A valine in a loop of the target, a DUF1413 domain-containing protein from Eubacteriales, lies against two helices of a 77-residue minibinder. All structures and binding effects here are computed, not measured.

Target: MDLLSRAIGRLETLDSNTQFILEDLFTSKEWSNLQNLNQTYSLGRSFKKVVDLNVLSVEALPDNGGTQRYKKI

Starting binder: SPEINREIAGKSRRELRAMIRRTLYALAGFLKAAFGLDDGELEEEERQLAYLSEAEKQRTAQEFRIRLRELEAAVAA

The two are predicted to dock like this:
């Protein structure tokens, strides 16, 4: 299963109104491996594109200059 | 929808959550194929999704969203 599909599937585990960042959908070990493989940026862009299609129960929160924050609706 | 109501009738919360997870995976596959969101390999049938009109792509994505909303409501009940 690819990384984007894994991230999207992990949304099932979140309660309504939970705020999260993409990293929260992975264990610390999984995320460290993604960082070591330089895959977090491309995954982040793909996930944001999916959220922006407005087809998930997820809202992108206003930009704060840091990591993109999301909310499970 | 009458179709989703028949599907969820008698399902446990565990079964409904599994249905949600499978629906999310199907949606992810559709989005990757139809909107080119990932560089992964696609099955032959999936490659044809890129040729759908924009309206057809949006309608299909909306159908997934409706199904997810109904399943999530069933889990919450």
């Amino acid at each position: 299963m690819d990384l984007l599909s894994r991230a999207i599937g992990r949304l099932e585990t979140l309660d309504s109104n939970t705020q999260f960042i993409l990293e929260d959908l992975f264990t610390s070990k999984e995320w460290s491996n993604l960082q070591n493989l330089n895959q977090t940026y491309s995954l982040g862009r793909s996930f944001k594109k999916v959220v922006d299609l407005n087809v998930l129960s997820v809202e992108a929160l206003p930009d704060n200059g840091g990591t993109q924050r999301y909310k499970k609706i | 929808s009458p179709e989703i109501n028949r599907e969820i009738a008698g399902k446990s919360r565990r079964e409904l959550r599994a249905m949600i997870r499978r629906t999310l995976y199907a949606l992810a596959g559709f989005l990757k194929a139809a909107f080119g969101l990932d560089d992964g390999e696609l099955e032959e049938e999936e490659r044809q999704l890129a040729y759908l009109s924009e309206a057809e792509k949006q309608r299909t994505a909306q159908e997934f969203r409706i199904r997810l909303r109904e399943l999530e409501a069933a889990v919450a009940a």

That valine is V55. The binder's helix 2 runs along target S5, I8, G9 and E12, the following loop reaches target S46, and helix 4 covers the target loop from N54 to S57. Each mutant is made from the best design so far, called the template, and compared with it.

## Mutant 1: L68I

Is binding to the target worse or better with L68I? Better, by prediction, and this becomes the template.

In helix 4, L68 only grazes target V55, and I68 has no steady contact. Nearby, binder Q58 and Q62 gain hydrogen bonds to the backbone of target L53 and N54, so the benefit may come from how the helix settles.

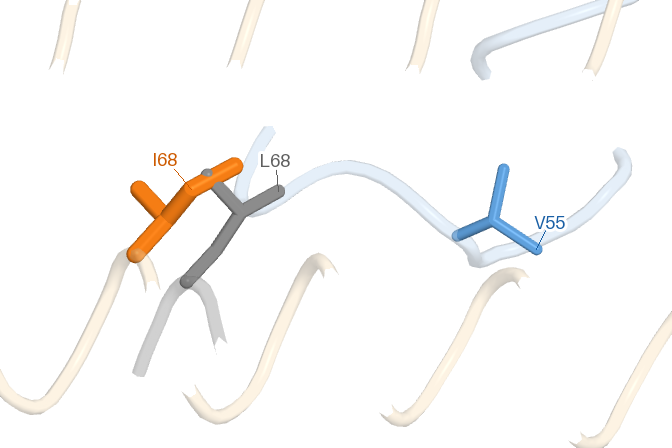
L68I beside target V55, with the old side chain gray, the new one orange and the target blue. Only one of the repeated predictions is pictured each time, with dashes for its possible hydrogen bonds; only those that persist from model to model count as bonds in the text.

## Mutant 2: A28R, E72G

Do A28R and E72G reduce the binder's affinity? Yes, predicted affinity falls sharply, and the template stays.

A28 in helix 2 nestles against target S5 and I8, while E72 in helix 4 forms a salt bridge with target K72. The mutant cannot be placed reliably. Arginine may crowd a tight spot and glycine cannot make the bridge, but their effects are not separated.

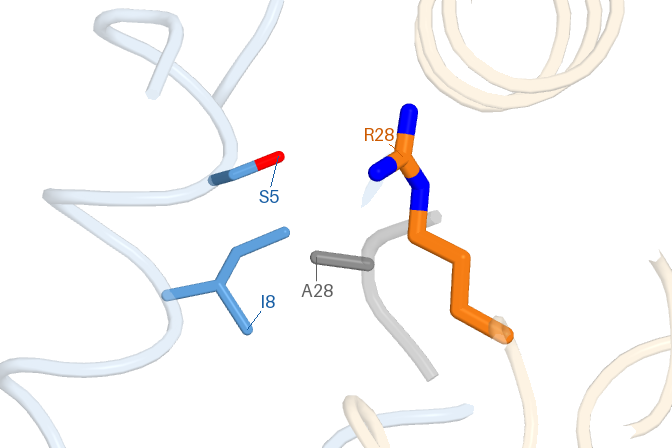
A28R laid onto the template's pose, with target S5 and I8.

## Mutant 3: L27F

Would the L27F mutant bind more weakly than the template, or more strongly? Far more weakly, the prediction says, so leucine stays.

L27 in helix 2 just brushes target V55 and L56. Phenylalanine yields no dependable complex, which suggests that light contact need not mean room for a rigid ring.

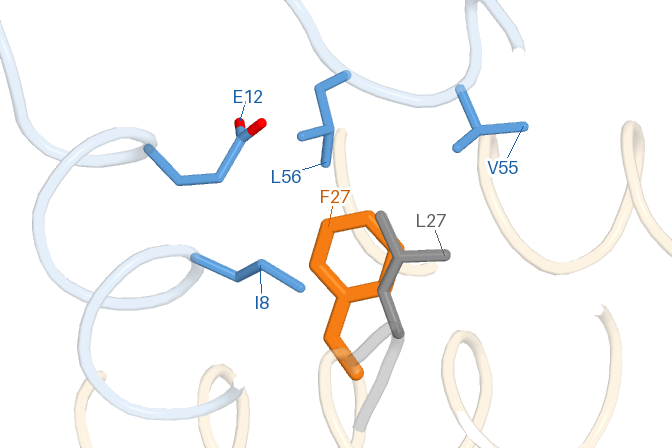
L27F with target I8, E12, V55 and L56.

## Mutant 4: Y25W, R65L

Following Y25W and R65L, how does the binder compare with the template? It is predicted to bind worse, and both swaps are dropped.

In helix 2, Y25 touches target M1 and G9, whereas W25 keeps only M1. In helix 4, L65 preserves arginine's packing against target V55 and L56 but loses its hydrogen bonds to N54, which an aliphatic side chain cannot donate. Either loss could matter.

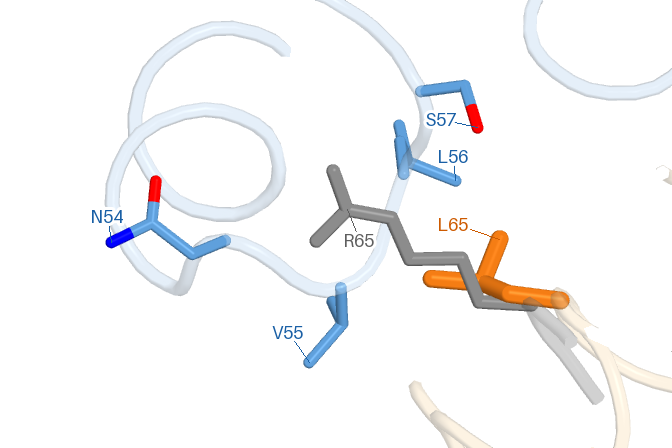
R65L with target N54, V55, L56 and S57.

## Mutant 5: L24H, K32M, E72D

Is binding worse or better with L24H, K32M and E72D? Much worse, as modelled, so none is kept.

In helix 2, L24 covers target I8, G9 and E12, and K32 pairs with target D2. No trustworthy structure emerges to apportion blame. Histidine brings polarity to a hydrophobic contact, methionine removes a charge, and aspartate may fall short of target K72.

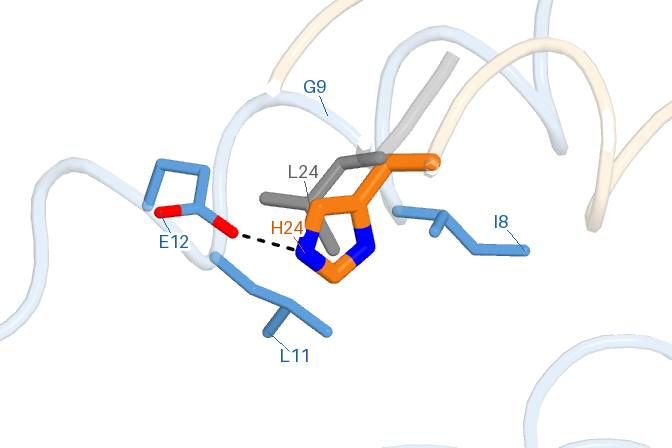
L24H with target I8, G9, L11 and E12.

## Mutant 6: R17N, L37A, D38V

Do R17N, L37A and D38V reduce affinity? Yes, computed affinity drops steeply, and the template stands.

R17 in helix 2 rests on target E12, while loop residues L37 and D38 meet target K49 and D2, respectively. The mutant's placement is uncertain. Shortening positions 17 and 37 may cost more than removing an acid near target D2 can repay.

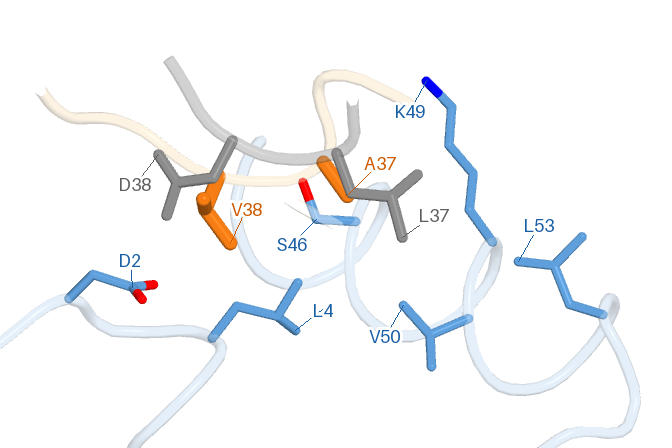
L37A and D38V with target D2, L4, S46, K49, V50 and L53.

## Mutant 7: K32I, Q58M

Would K32I with Q58M make binding weaker or stronger? Stronger is the prediction, and both enter the template.

Position 32 trades its salt bridge with target D2 for packing against target L4. In helix 4, Q58 hydrogen-bonds to the backbone of target L53, whereas M58 lightly touches L53 and V55. Nonpolar side chains plausibly suit these hydrophobic neighbours, though neither swap is tested alone.

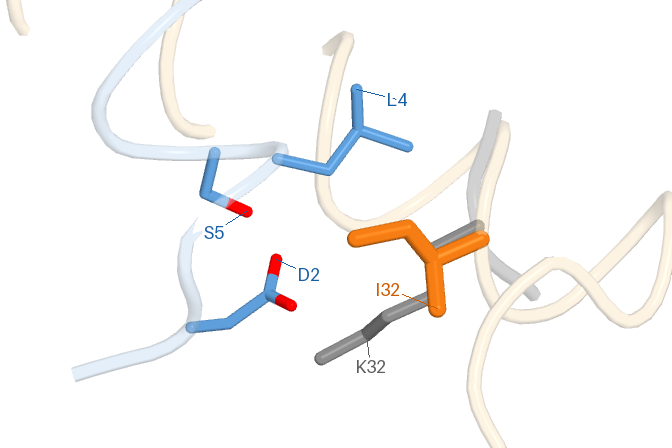
K32I with target D2, L4 and S5.

## Mutant 8: R17M

Following R17M, how does binding compare with the template's? It is computed to be worse, so arginine remains.

Methionine still lies against target E12 but cannot form arginine's salt bridge. The cost could reflect the missing charge or a nonpolar group beside a carboxylate.

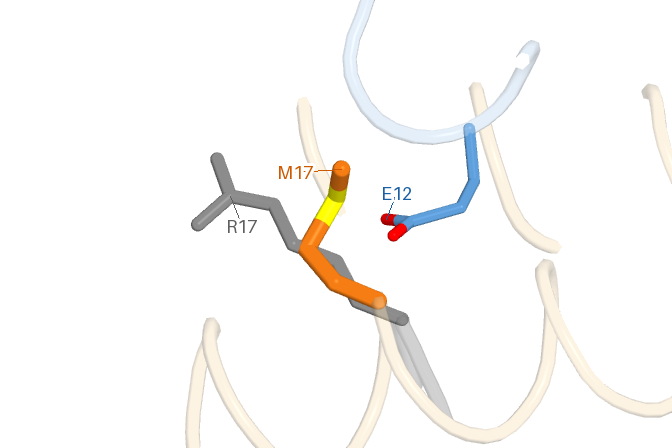
R17M with target E12.

## Mutant 9: D38E, G40V

Is binding worse or better with D38E and G40V? Better, as computed, and both loop swaps carry forward.

D38 sits near the like charge of target D2. Longer by a methylene, E38 instead lies against target L4 and hydrogen-bonds to target S46. Position 40 has no lasting contact either way, so the contacts point to E38, although valine might also stiffen the loop.

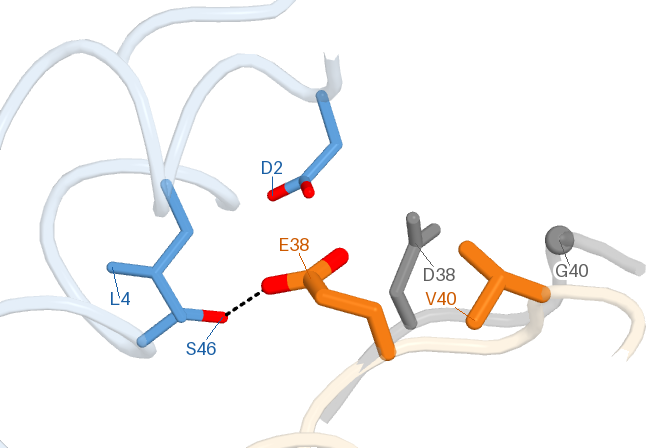
D38E and G40V with target D2, L4 and S46.

## Mutant 10: L31I, Q62Y, E72D

Do L31I, Q62Y and E72D reduce affinity? Yes, a large decrease is predicted, and all are discarded.

L31 in helix 2 touches target V55, Q62 in helix 4 hydrogen-bonds to the backbone of target N54, and E72 pairs with target K72. Altered branching, a bulky ring or a shorter acid could each disturb these contacts, but the mutant has no reliable structure to show which.

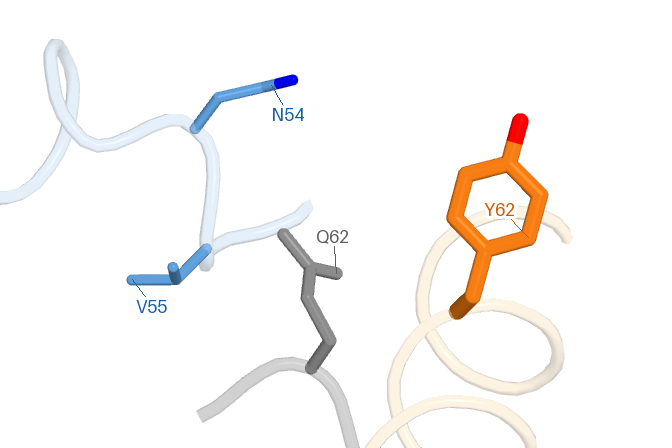
Q62Y laid onto the template's pose, with target N54 and V55.

## Mutant 11: R17Q

Would the R17Q mutant bind more weakly or more strongly? Probably neither: predicted binding is roughly equal, and the template keeps R17.

Like methionine, glutamine touches target E12 without a salt bridge. Losing the bridge therefore cannot by itself explain R17M, and a long polar side chain may be enough here.

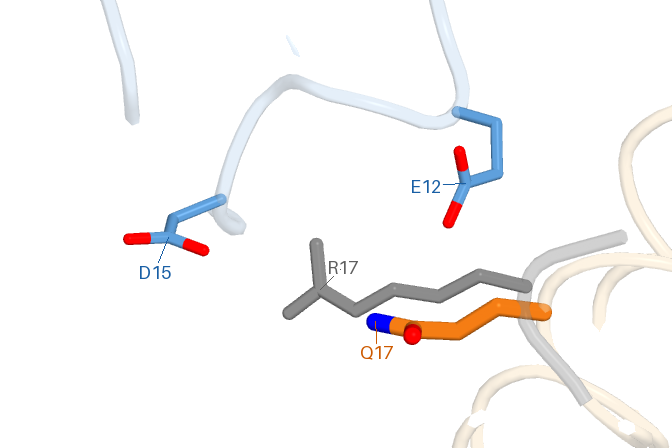
R17Q with target E12 and D15.

## Mutant 12: E43T, I68L, E70A

Following E43T, I68L and E70A, how does the binder compare? It is predicted to bind better and becomes the template.

Positions 43 in the loop and 70 in helix 4 make no steady target contact before or after, and the restored L68 only skims target V55. Elsewhere, binder L27 gains packing with target V55 and binder R65 with target N54, while E72 exchanges its salt bridge for a hydrogen bond to target S57. Since L68I alone helped earlier, leucine cannot simply take the credit, and direct contacts leave the gain unexplained.

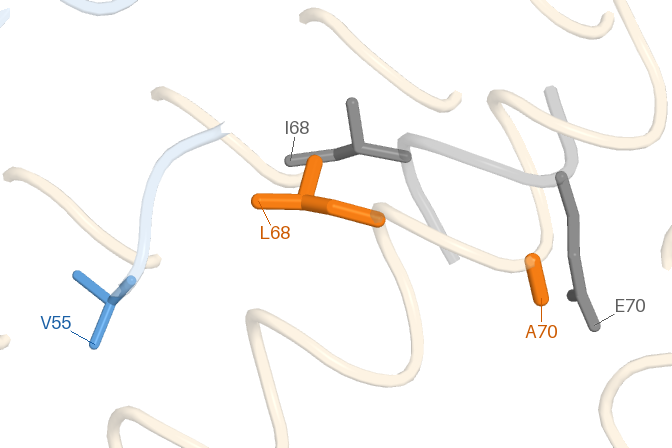
I68L and E70A with target V55.

## Mutant 13: L37S, Q62F, E72N

Is binding worse or better with L37S, Q62F and E72N? Far worse, by prediction, leaving the template unchanged.

L37 leans on target L4, Q62 is in slight contact with target L53 through V55, and E72 hydrogen-bonds to target S57. Small, polar serine probably forfeits leucine's packing, but without a credible pose the other swaps remain suspects too.

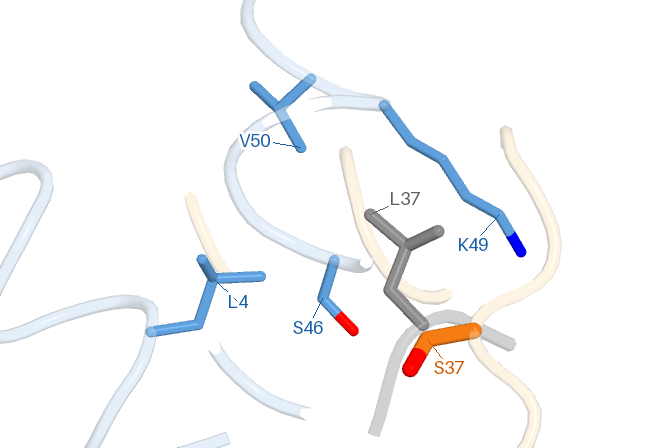
L37S with target L4, S46, K49 and V50.

## Mutant 14: A28L, R65H, R69K

Do A28L, R65H and R69K reduce affinity? Yes, modelled affinity decreases greatly, and none is retained.

The bound arrangement is unresolved. Leucine may overfill alanine's place against target S5 and I8, and histidine may not reach the backbone of target N54 as arginine does. R69 in helix 4 scarcely meets target S57, so it has less contact to lose.

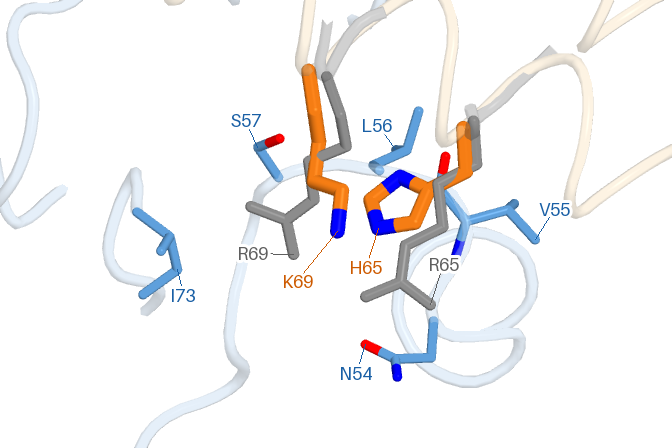
R65H and R69K with target N54, V55, L56, S57 and I73.

## Mutant 15: I20Y, L24V, R65I

Would I20Y, L24V and R65I make binding weaker or stronger? Much weaker, as predicted, so the template holds.

The binder shifts on the target. Position 20 in helix 2 still touches target E12, but the shorter V24 meets target S5 and G9 instead of I8, G9 and E12. I65 lacks the hydrogen bond to target N54, and binder R17 and R21 lose their salt bridges to target E12, so both helices appear to suffer.

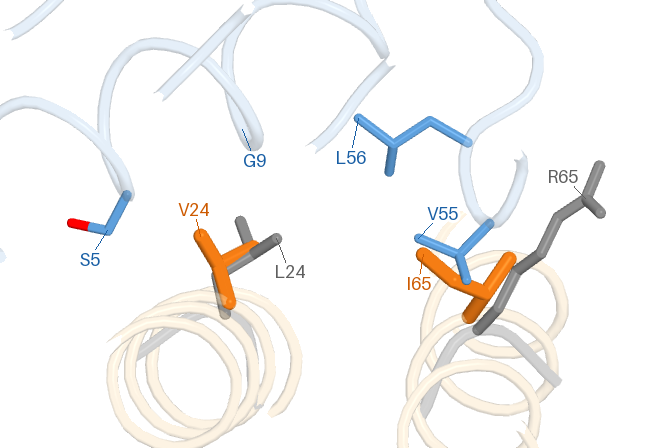
L24V and R65I with target S5, G9, V55 and L56, the old binder laid onto the new pose.

## Mutant 16: L24F, R69Y

Following L24F and R69Y, how does the binder compare? It is expected to bind far worse, and neither swap is adopted.

F24 keeps leucine's contacts and adds target L11, while Y69 makes no stable contact. Yet binder R17, L27 and R65 lose packing against target E12, V55 and N54, respectively. The ring at 24 may prop the interface apart, though its effect is not isolated.

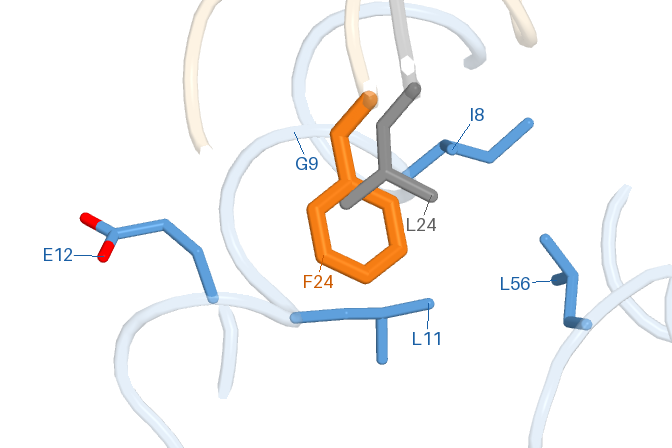
L24F with target I8, G9, L11, E12 and L56.

## What the target wants

Mutant 12 is the best design, with a confidently modelled interface and far better predicted binding than the start. It carries K32I, D38E, G40V, E43T, Q58M and E70A, with position 68 back to leucine.

Final binder: SPEINREIAGKSRRELRAMIRRTLYALAGFLIAAFGLEDVELTEEERQLAYLSEAEKMRTAQEFRIRLRALEAAVAA

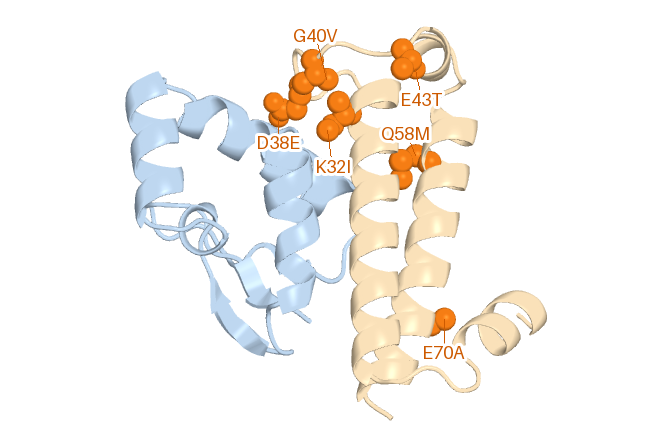
The final complex, with the target pale blue, the binder pale orange and side chains that differ from the start as orange spheres.

The predictions favor a closely fitted hydrophobic face on helix 2: leucine at 24 and alanine at 28 against target I8, leucines at 27 and 31 against target V55 and V50, and Y25 beside target M1. Binder I32 and L37 cover target L4, while F35 and M58 cover target L53.

Around that face they favor long polar side chains: arginine or glutamine at 17 and arginine at 21 beside target E12, glutamate at 38 for target S46, arginine at 65 for the backbone of target N54, and glutamate at 72 near target S57.

They disfavor phenylalanine at 27 and methionine at 17. Less certainly, because those swaps come in groups, they also argue against enlarging A28, shrinking L37, placing a ring at 62, or replacing L24, R65 or E72.